Designing a minibinder for a Sphingobacterium SRPBCC domain

This site on an SRPBCC domain-containing protein from Sphingobacterium mixes aromatic rings with acidic side chains, many of them on loops. A binder has to cover the nonpolar surface without stripping water from charges it cannot pair.

Target sequence: MEEIPIIAKARIQILKPIEEVFDAIVNPDRINKYFVAHSTGILKSNTTVQWKFPEFEEFYPIHCKDIIPNEKISFNWDPANPQMTVDIALEQAGDATIVTVKEGNFSDHKDAVQQAIGQTEGWANFLVCLKAYLEYGINLRNGAFDFIRDNHSQ

Starting 90-residue binder: MKTKEEILKILKEAMEELEEYPIPLVFILKIGKDTWLLSITEKYVVVSRAGRPEFFNKDKKPVKWKVKDKEEILKALKEVVEYLKKEAKK

Predicted structure:
């Protein structure tokens, strides 16, 4: 009867103020320096923006749920599974920020553990790229996934 | 027939959006039991089975058509319709 939730989860501490971390995630002119190739707008509650990743030609719709300044960024980006959410929580830790990303629940999905493992890997990479950008001014993601590009077209 | 009608609706909807709104345009399409993502960009028309980005699944590839203007976008959309008809038979 009761199901154990299967959730992708990743955490990091970023040595920057919470306001700077929040802005770097929601702002299209900042997230495009460490994570996406393009974002069509600021993340705002109950709106939709599009993200394009360097390795893919598609734009992925980001259906924002709760976007709470300096606290929470929640959205769905899986159109086949609209009940799924990505939840990014920000917590102040002195002069630093703890960022926790969760995505799920995968319990009812085929290959739930493998899906959660894959998404955990992806979110851990996001967090390291965010930290590199904010603390060192580096786009660590540049070229990092070029090996998955498909250069063939019709 | 329901699936065929759904596929043809995609073409009509995309053509109407191209006249009213700037690129990029993104469509989430339910065709039978499948959900598809259709992206119209300045350089590509791309179709794939809908899902979240999966950065490590190198065996799953979207199908894309290079385009440079609206005329080529419309031509690519007709090919997308034929592609989806073929996929719906599987």
């Amino acid at each position: 009867m009761e199901e154990i939730p299967i959730i992708a989860k990743a955490r990091i501490q970023i040595l920057k103020p919470i306001e700077e971390v929040f802005d770097a995630i929601v702002n299209p002119d900042r997230i495009n320096k460490y994570f996406v190739a393009h974002s069509t707008g600021i993340l705002k509650s109950n709106t939709t923006v599009q993200w394009k990743f360097p390795e893919f030609e598609e734009f992925y719709p980001i259906h924002c749920k709760d976007i709470i300044p300096n606290e929470k960024i929640s959205f769905n980006w899986d159109p086949a599974n609209p009940q799924m959410t990505v939840d990014i929580a920000l917590e102040q830790a002195g002069d630093a920020t703890i960022v926790t990303v969760k995505e799920g629940n995968f319990s009812d999905h085929k290959d739930a553990v493998q899906q959660a493992i894959g998404q955990t890997e992806g979110w851990a990479n996001f967090l390291v790229c965010l930290k590199a950008y904010l603390e060192y001014g580096i786009n660590l993601r540049n070229g990092a996934f070029d090996f998955i590009r498909d250069n063939h077209s019709q | 027939m329901k699936t065929k009608e759904e596929i043809l609706k995609i073409l009509k909807e995309a053509m109407e959006e191209l006249e009213e709104y700037p690129i990029p345009l993104v469509f989430i399409l339910k065709i039978g039991k499948d959900t598809w993502l259709l992206s119209i960009t300045e350089k590509y028309v791309v179709v794939s089975r809908a899902g979240r980005p999966e950065f490590f699944n190198k065996d799953k590839k979207p199908v894309k058509w290079k385009v440079k203007d609206k005329e080529e976008i419309l031509k690519a959309l007709k090919e997308v319709v034929e592609y989806l008809k073929k996929e719906a038979k599987k």

Structures and outcomes alike are computed, reflecting a model's judgment of the interface rather than any measurement. Every substitution is in the binder, and each variant is built from and compared with the current lead.

1. What does p.Thr41Ser, which removes a methyl group from a loop, do? Result: The variant is more likely to bind, by the model, and becomes the lead. Serine rests against target Phe59 just as threonine did. Neighbouring contacts rearrange, with binder Pro24 reaching target Thr40, but none clearly explains the gain.

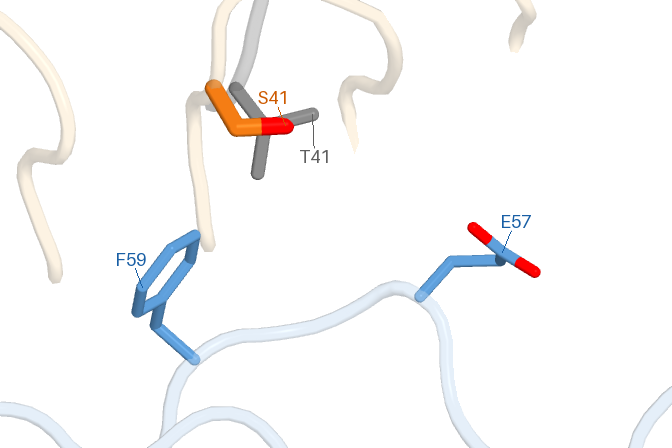
p.Thr41Ser beside target Glu57 and Phe59, with the old side chain gray, the new one orange and target residues blue. Each close-up shows one of several predicted models, with close polar atoms joined by dashes; the text goes by what most predictions agree on, which may be fewer bonds.

2. How does p.Ser48Lys fare on the third strand? Result: The model finds binding more likely, and the lysine is kept. Serine only grazed target Glu58, whereas lysine lies against it, forms a salt bridge and hydrogen-bonds to target Tyr60. Its reach and positive charge plausibly suit this acidic spot.

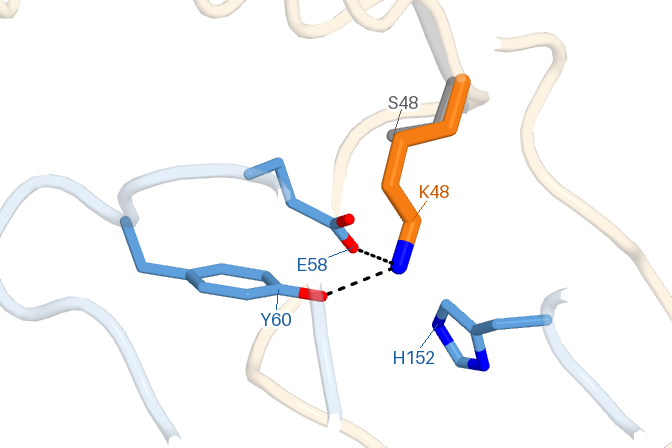
p.Ser48Lys with target Glu58, Tyr60 and His152.

3. What follows from p.Val26Ala/p.Ala50Ser? Result: Binding becomes far less likely, by the model. On the first strand, Ala26 still meets target Phe59 and Pro61 but loses Gln50. In a binder loop, Ser50 gives up alanine's faint contact with target Pro79 and Ala80. Thinner nonpolar packing may be responsible, though neither substitution is tested alone.

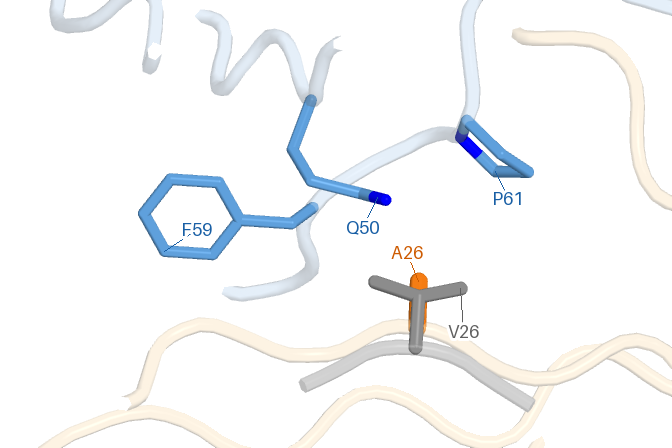
p.Val26Ala with target Gln50, Phe59 and Pro61.

4. Does p.Tyr21Lys/p.Lys60Arg, in the binder's loops, matter? Result: This variant is predicted to be more likely to bind, and both substitutions carry forward. Neither position holds a steady target contact before or after, so the contacts leave the improvement unexplained.

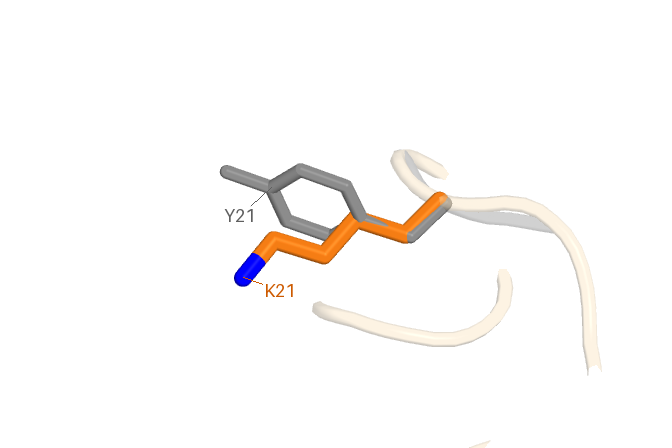
p.Tyr21Lys, with no target residue near enough to draw.

5. What happens with p.Ile28Thr on the first strand? Result: The modelled likelihood of binding is about the same, and the lead stands. The smaller, more polar threonine keeps target Pro79 but lets go of Pro61. Binder Leu37 picks up that proline, which may compensate.

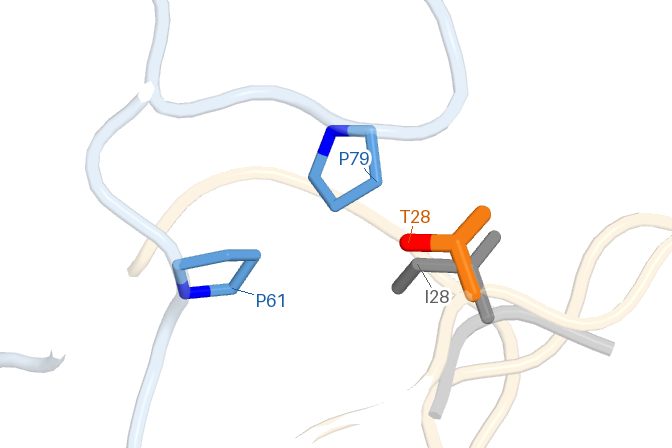
p.Ile28Thr with target Pro61 and Pro79.

6. What is the effect of p.Glu17Leu in the first helix? Result: By the model, the variant is less likely to bind. Neither side chain steadily touches the target. Trading a charge for a greasy group might disturb the binder itself, but the interface offers no explanation.

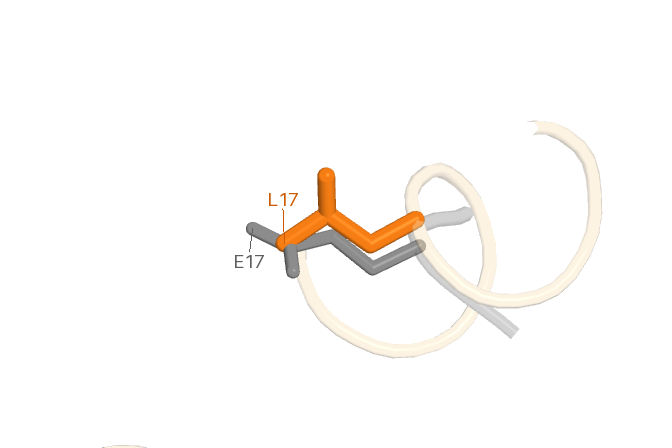
p.Glu17Leu, with no target residue within drawing range.

7. How do the loops respond to p.Gly51Val/p.Phe56His? Result: The model rates binding as less likely. Binder Phe56 lay against target Glu121, Gly122 and Phe145; histidine keeps Glu121 and swaps the others for Ile148. Val51, like glycine, only brushes the target. A more polar ring may suit this helical patch poorly, or valine may strain the loop.

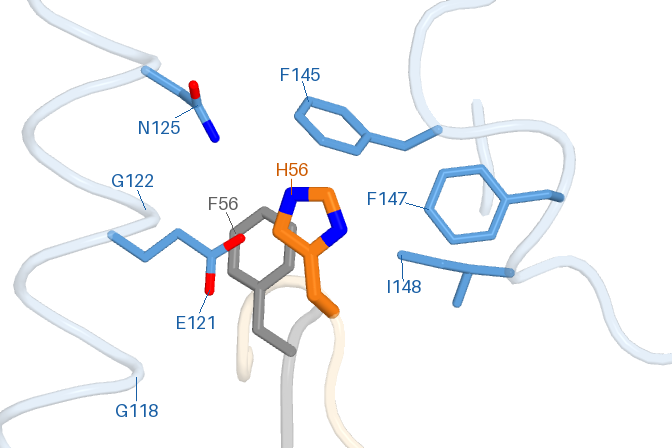
p.Phe56His near target Glu121, Gly122, Phe145 and Ile148.

8. What comes of p.Asp34Glu/p.Ser41Thr/p.Glu54Lys/p.Lys89Glu? Result: The variant is about as likely to bind, by the model, and is not adopted. Binder positions 34 and 89 stay clear of the target, and 54 remains marginal despite its reversed charge. Thr41 contacts target Phe59 as serine did, so serine's earlier advantage may depend on context or be offset here.

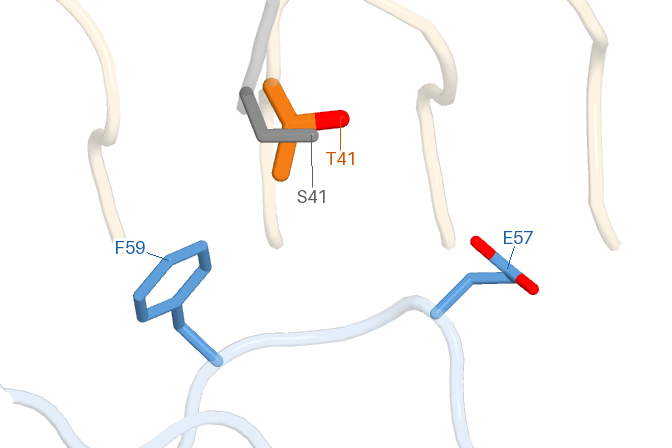
p.Ser41Thr beside target Glu57 and Phe59.

9. Where does p.Pro24Val/p.Gly51Leu/p.Glu54Asp/p.Phe56Lys take the design? Result: It is far less likely to bind in the model's view. Among these loop residues, Val24 adds target Gln50 and Leu51 makes only glancing contact, while Asp54 and Lys56 hold no steady contact. Losing the ring against target Glu121, Gly122 and Phe145 is a plausible cost, though not an isolated one.

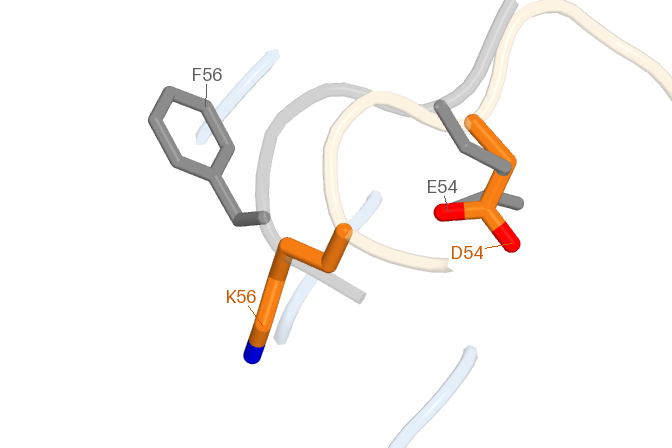
p.Phe56Lys and p.Glu54Asp, with the old binder laid onto the new pose and no target residue close enough to draw.

10. What does p.Gly51Lys/p.Lys61Ser change? Result: The predicted chance of binding falls. Lys51 skims target Asp78 without forming a salt bridge, and Ser61, on the fourth strand, loses a faint contact with target Asp150. Glycine permits backbone angles that other residues resist, which may matter in the loop at position 51.

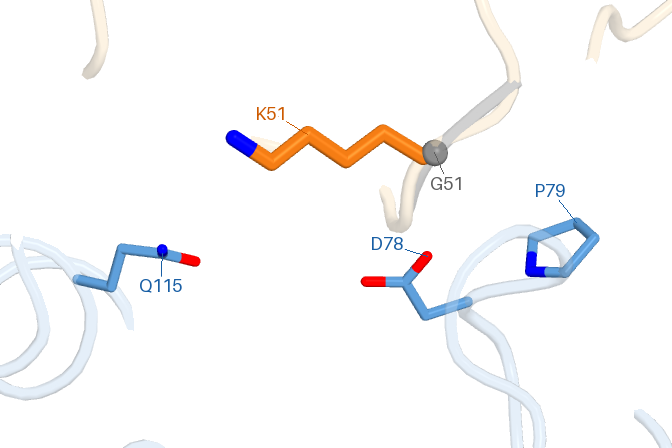
p.Gly51Lys with target Asp78, Pro79 and Gln115.

11. How does p.Leu37Ile/p.Pro53Tyr/p.Phe56Leu/p.Lys61Met compare? Result: The model judges it far less likely to bind. Tyr53 keeps proline's aromatic partners, target Phe53, Tyr60 and Trp77, and adds hydrogen bonds to Glu55 and Gln119. However, binder residue 37 moves from target Tyr60 to Pro79, Leu56 loses target Gly122, and Met61 makes no steady contact. Proline's rigidity may be worth more than the added bonds, but the causes cannot be separated.

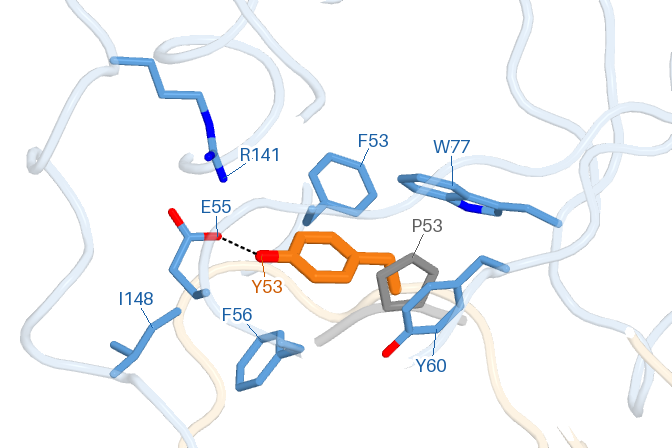
p.Pro53Tyr among target Phe53, Glu55, Phe56, Tyr60 and Trp77.

12. What about p.Val26Tyr/p.Gly51Ile/p.Arg52His/p.Lys61His? Result: Binding is less likely, by the model, and the pose shifts. In the binder's loop, His52 hydrogen-bonds to target Asp78 and Glu103 but lacks arginine's salt bridge to Asp78 and packing against Trp77. Tyr26 leaves target Phe59 and reaches Thr48 and His63, while Ile51 and His61 make only slight contact. The lost charge pair or added bulk could each contribute.

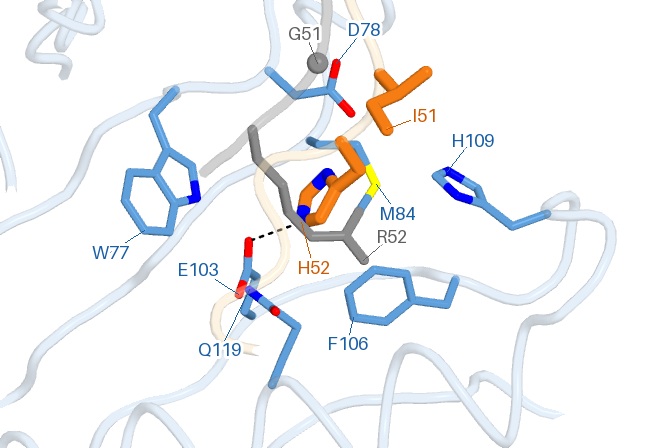
p.Arg52His and p.Gly51Ile near target Trp77, Asp78, Glu103, Phe106 and Gln119.

13. What does p.Met15Glu/p.Ala50Gly/p.Pro62Ala/p.Lys89Glu bring? Result: The variant is more likely to bind, according to the model, and all its substitutions enter the lead. The helix positions 15 and 89 stay off the target, Gly50 has no steady contact, and Ala62 grazes target Asp150 as proline did. The backbone of binder Pro53 gains a hydrogen bond to target Gln119, while binder Lys48 trades its salt bridge and hydrogen bond for packing against target Tyr60. Subtle backbone adjustment may help, but no single substitution can be credited.

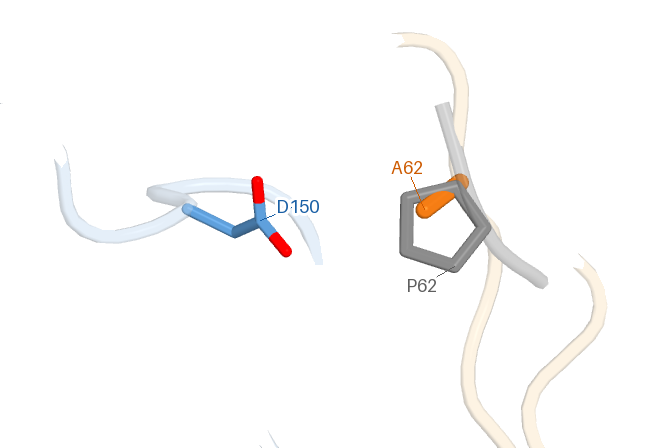
p.Pro62Ala beside target Asp150.

14. How is p.Tyr44His received on the third strand? Result: The computed likelihood of binding is essentially unchanged, so tyrosine stays. Both rings lie against target Glu57, and histidine adds a hydrogen bond. That bond may merely replace one to water.

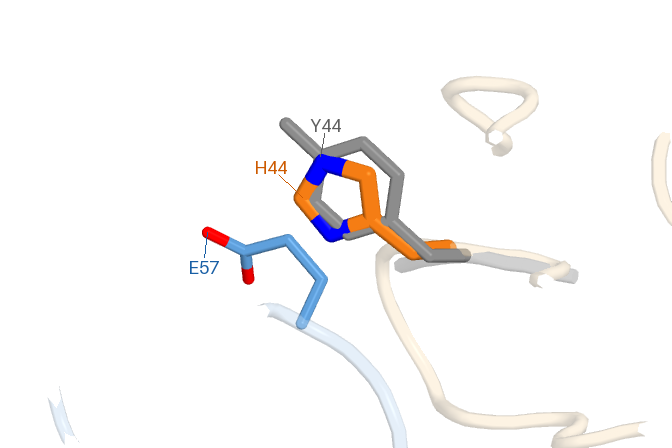
p.Tyr44His beside target Glu57.

15. What results from p.Arg52Tyr/p.Lys64Leu? Result: The model makes this variant less likely to bind. Tyr52 stays against target Trp77 and Asp78 and hydrogen-bonds to Glu103 and Gln119, but loses the Asp78 salt bridge and Gln115 hydrogen bond. On the fourth strand, Leu64 touches target Glu57 instead of Ser153, and the backbone bond to Gln154 disappears. As with histidine, neutral bonds at position 52 may not replace a charge pair, although position 64 could share the blame.

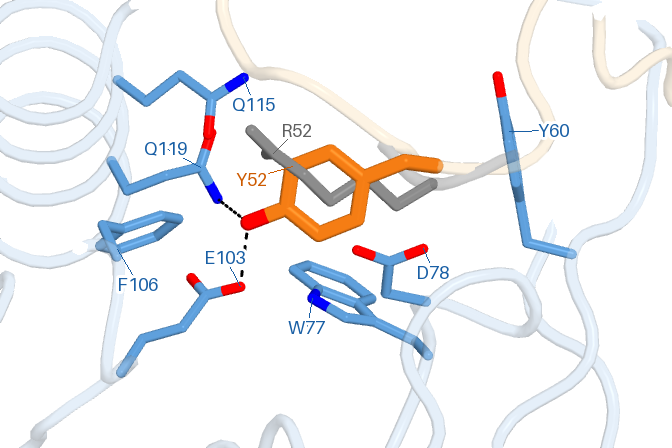
p.Arg52Tyr with target Trp77, Asp78, Glu103, Gln115 and Gln119.

16. What does p.Arg60Gly do to its loop? Result: Binding is far less likely, by the model. In the current lead, binder Arg60 now lies against target Phe56 and forms salt bridges with Glu58 and Asp150. Glycine holds none of these contacts. Since this substitution comes alone, it suggests that a long cation between those acids is an important anchor.

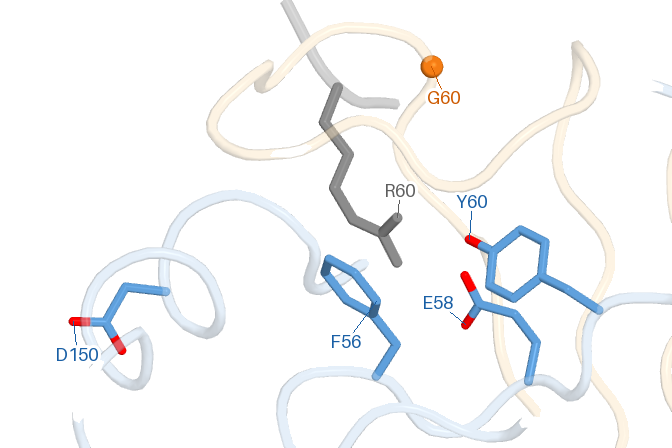
p.Arg60Gly with target Phe56, Glu58, Tyr60 and Asp150.

The best design is variant 13, which the model finds far more likely to bind than the start, with a confidently predicted interface. It carries p.Met15Glu/p.Tyr21Lys/p.Thr41Ser/p.Ser48Lys/p.Ala50Gly/p.Lys60Arg/p.Pro62Ala/p.Lys89Glu.

Final sequence: MKTKEEILKILKEAEEELEEKPIPLVFILKIGKDTWLLSISEKYVVVKRGGRPEFFNKDRKAVKWKVKDKEEILKALKEVVEYLKKEAEK

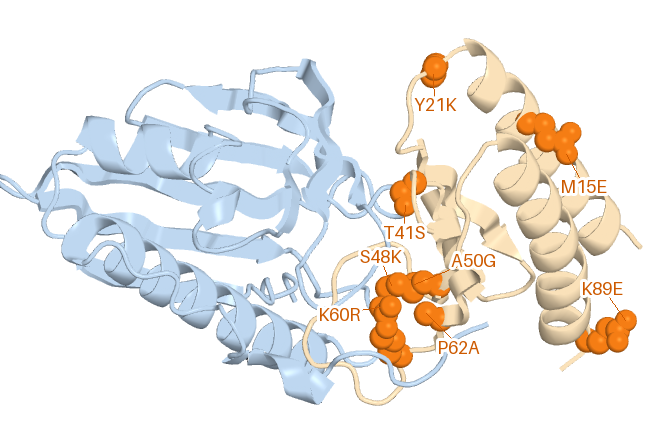
The whole final complex, with the target pale blue, the binder pale orange and side chains that differ from the start as orange spheres.

The predictions favor long, positive side chains facing this target's acids: binder Arg60 between target Glu58 and Asp150, Lys48 along target Glu58 and Tyr60, and probably Arg52 at target Asp78. They also favor small Ser41 against target Phe59.

Evidence from combined substitutions supports keeping nonpolar packing: binder Val26 on target Phe59 and Pro61, Pro53 among target Phe53, Tyr60 and Trp77, and Phe56 against target Glu121, Phe145 and Ile148. Binder positions 28 and 44 tolerate threonine and histidine, respectively.

In the binder, the predictions argue against removing Arg60's side chain or placing leucine at 17 and, less directly, against replacing Gly51 or Phe56. Extra hydrogen bonds appear to be a poor trade for charge pairs or established packing.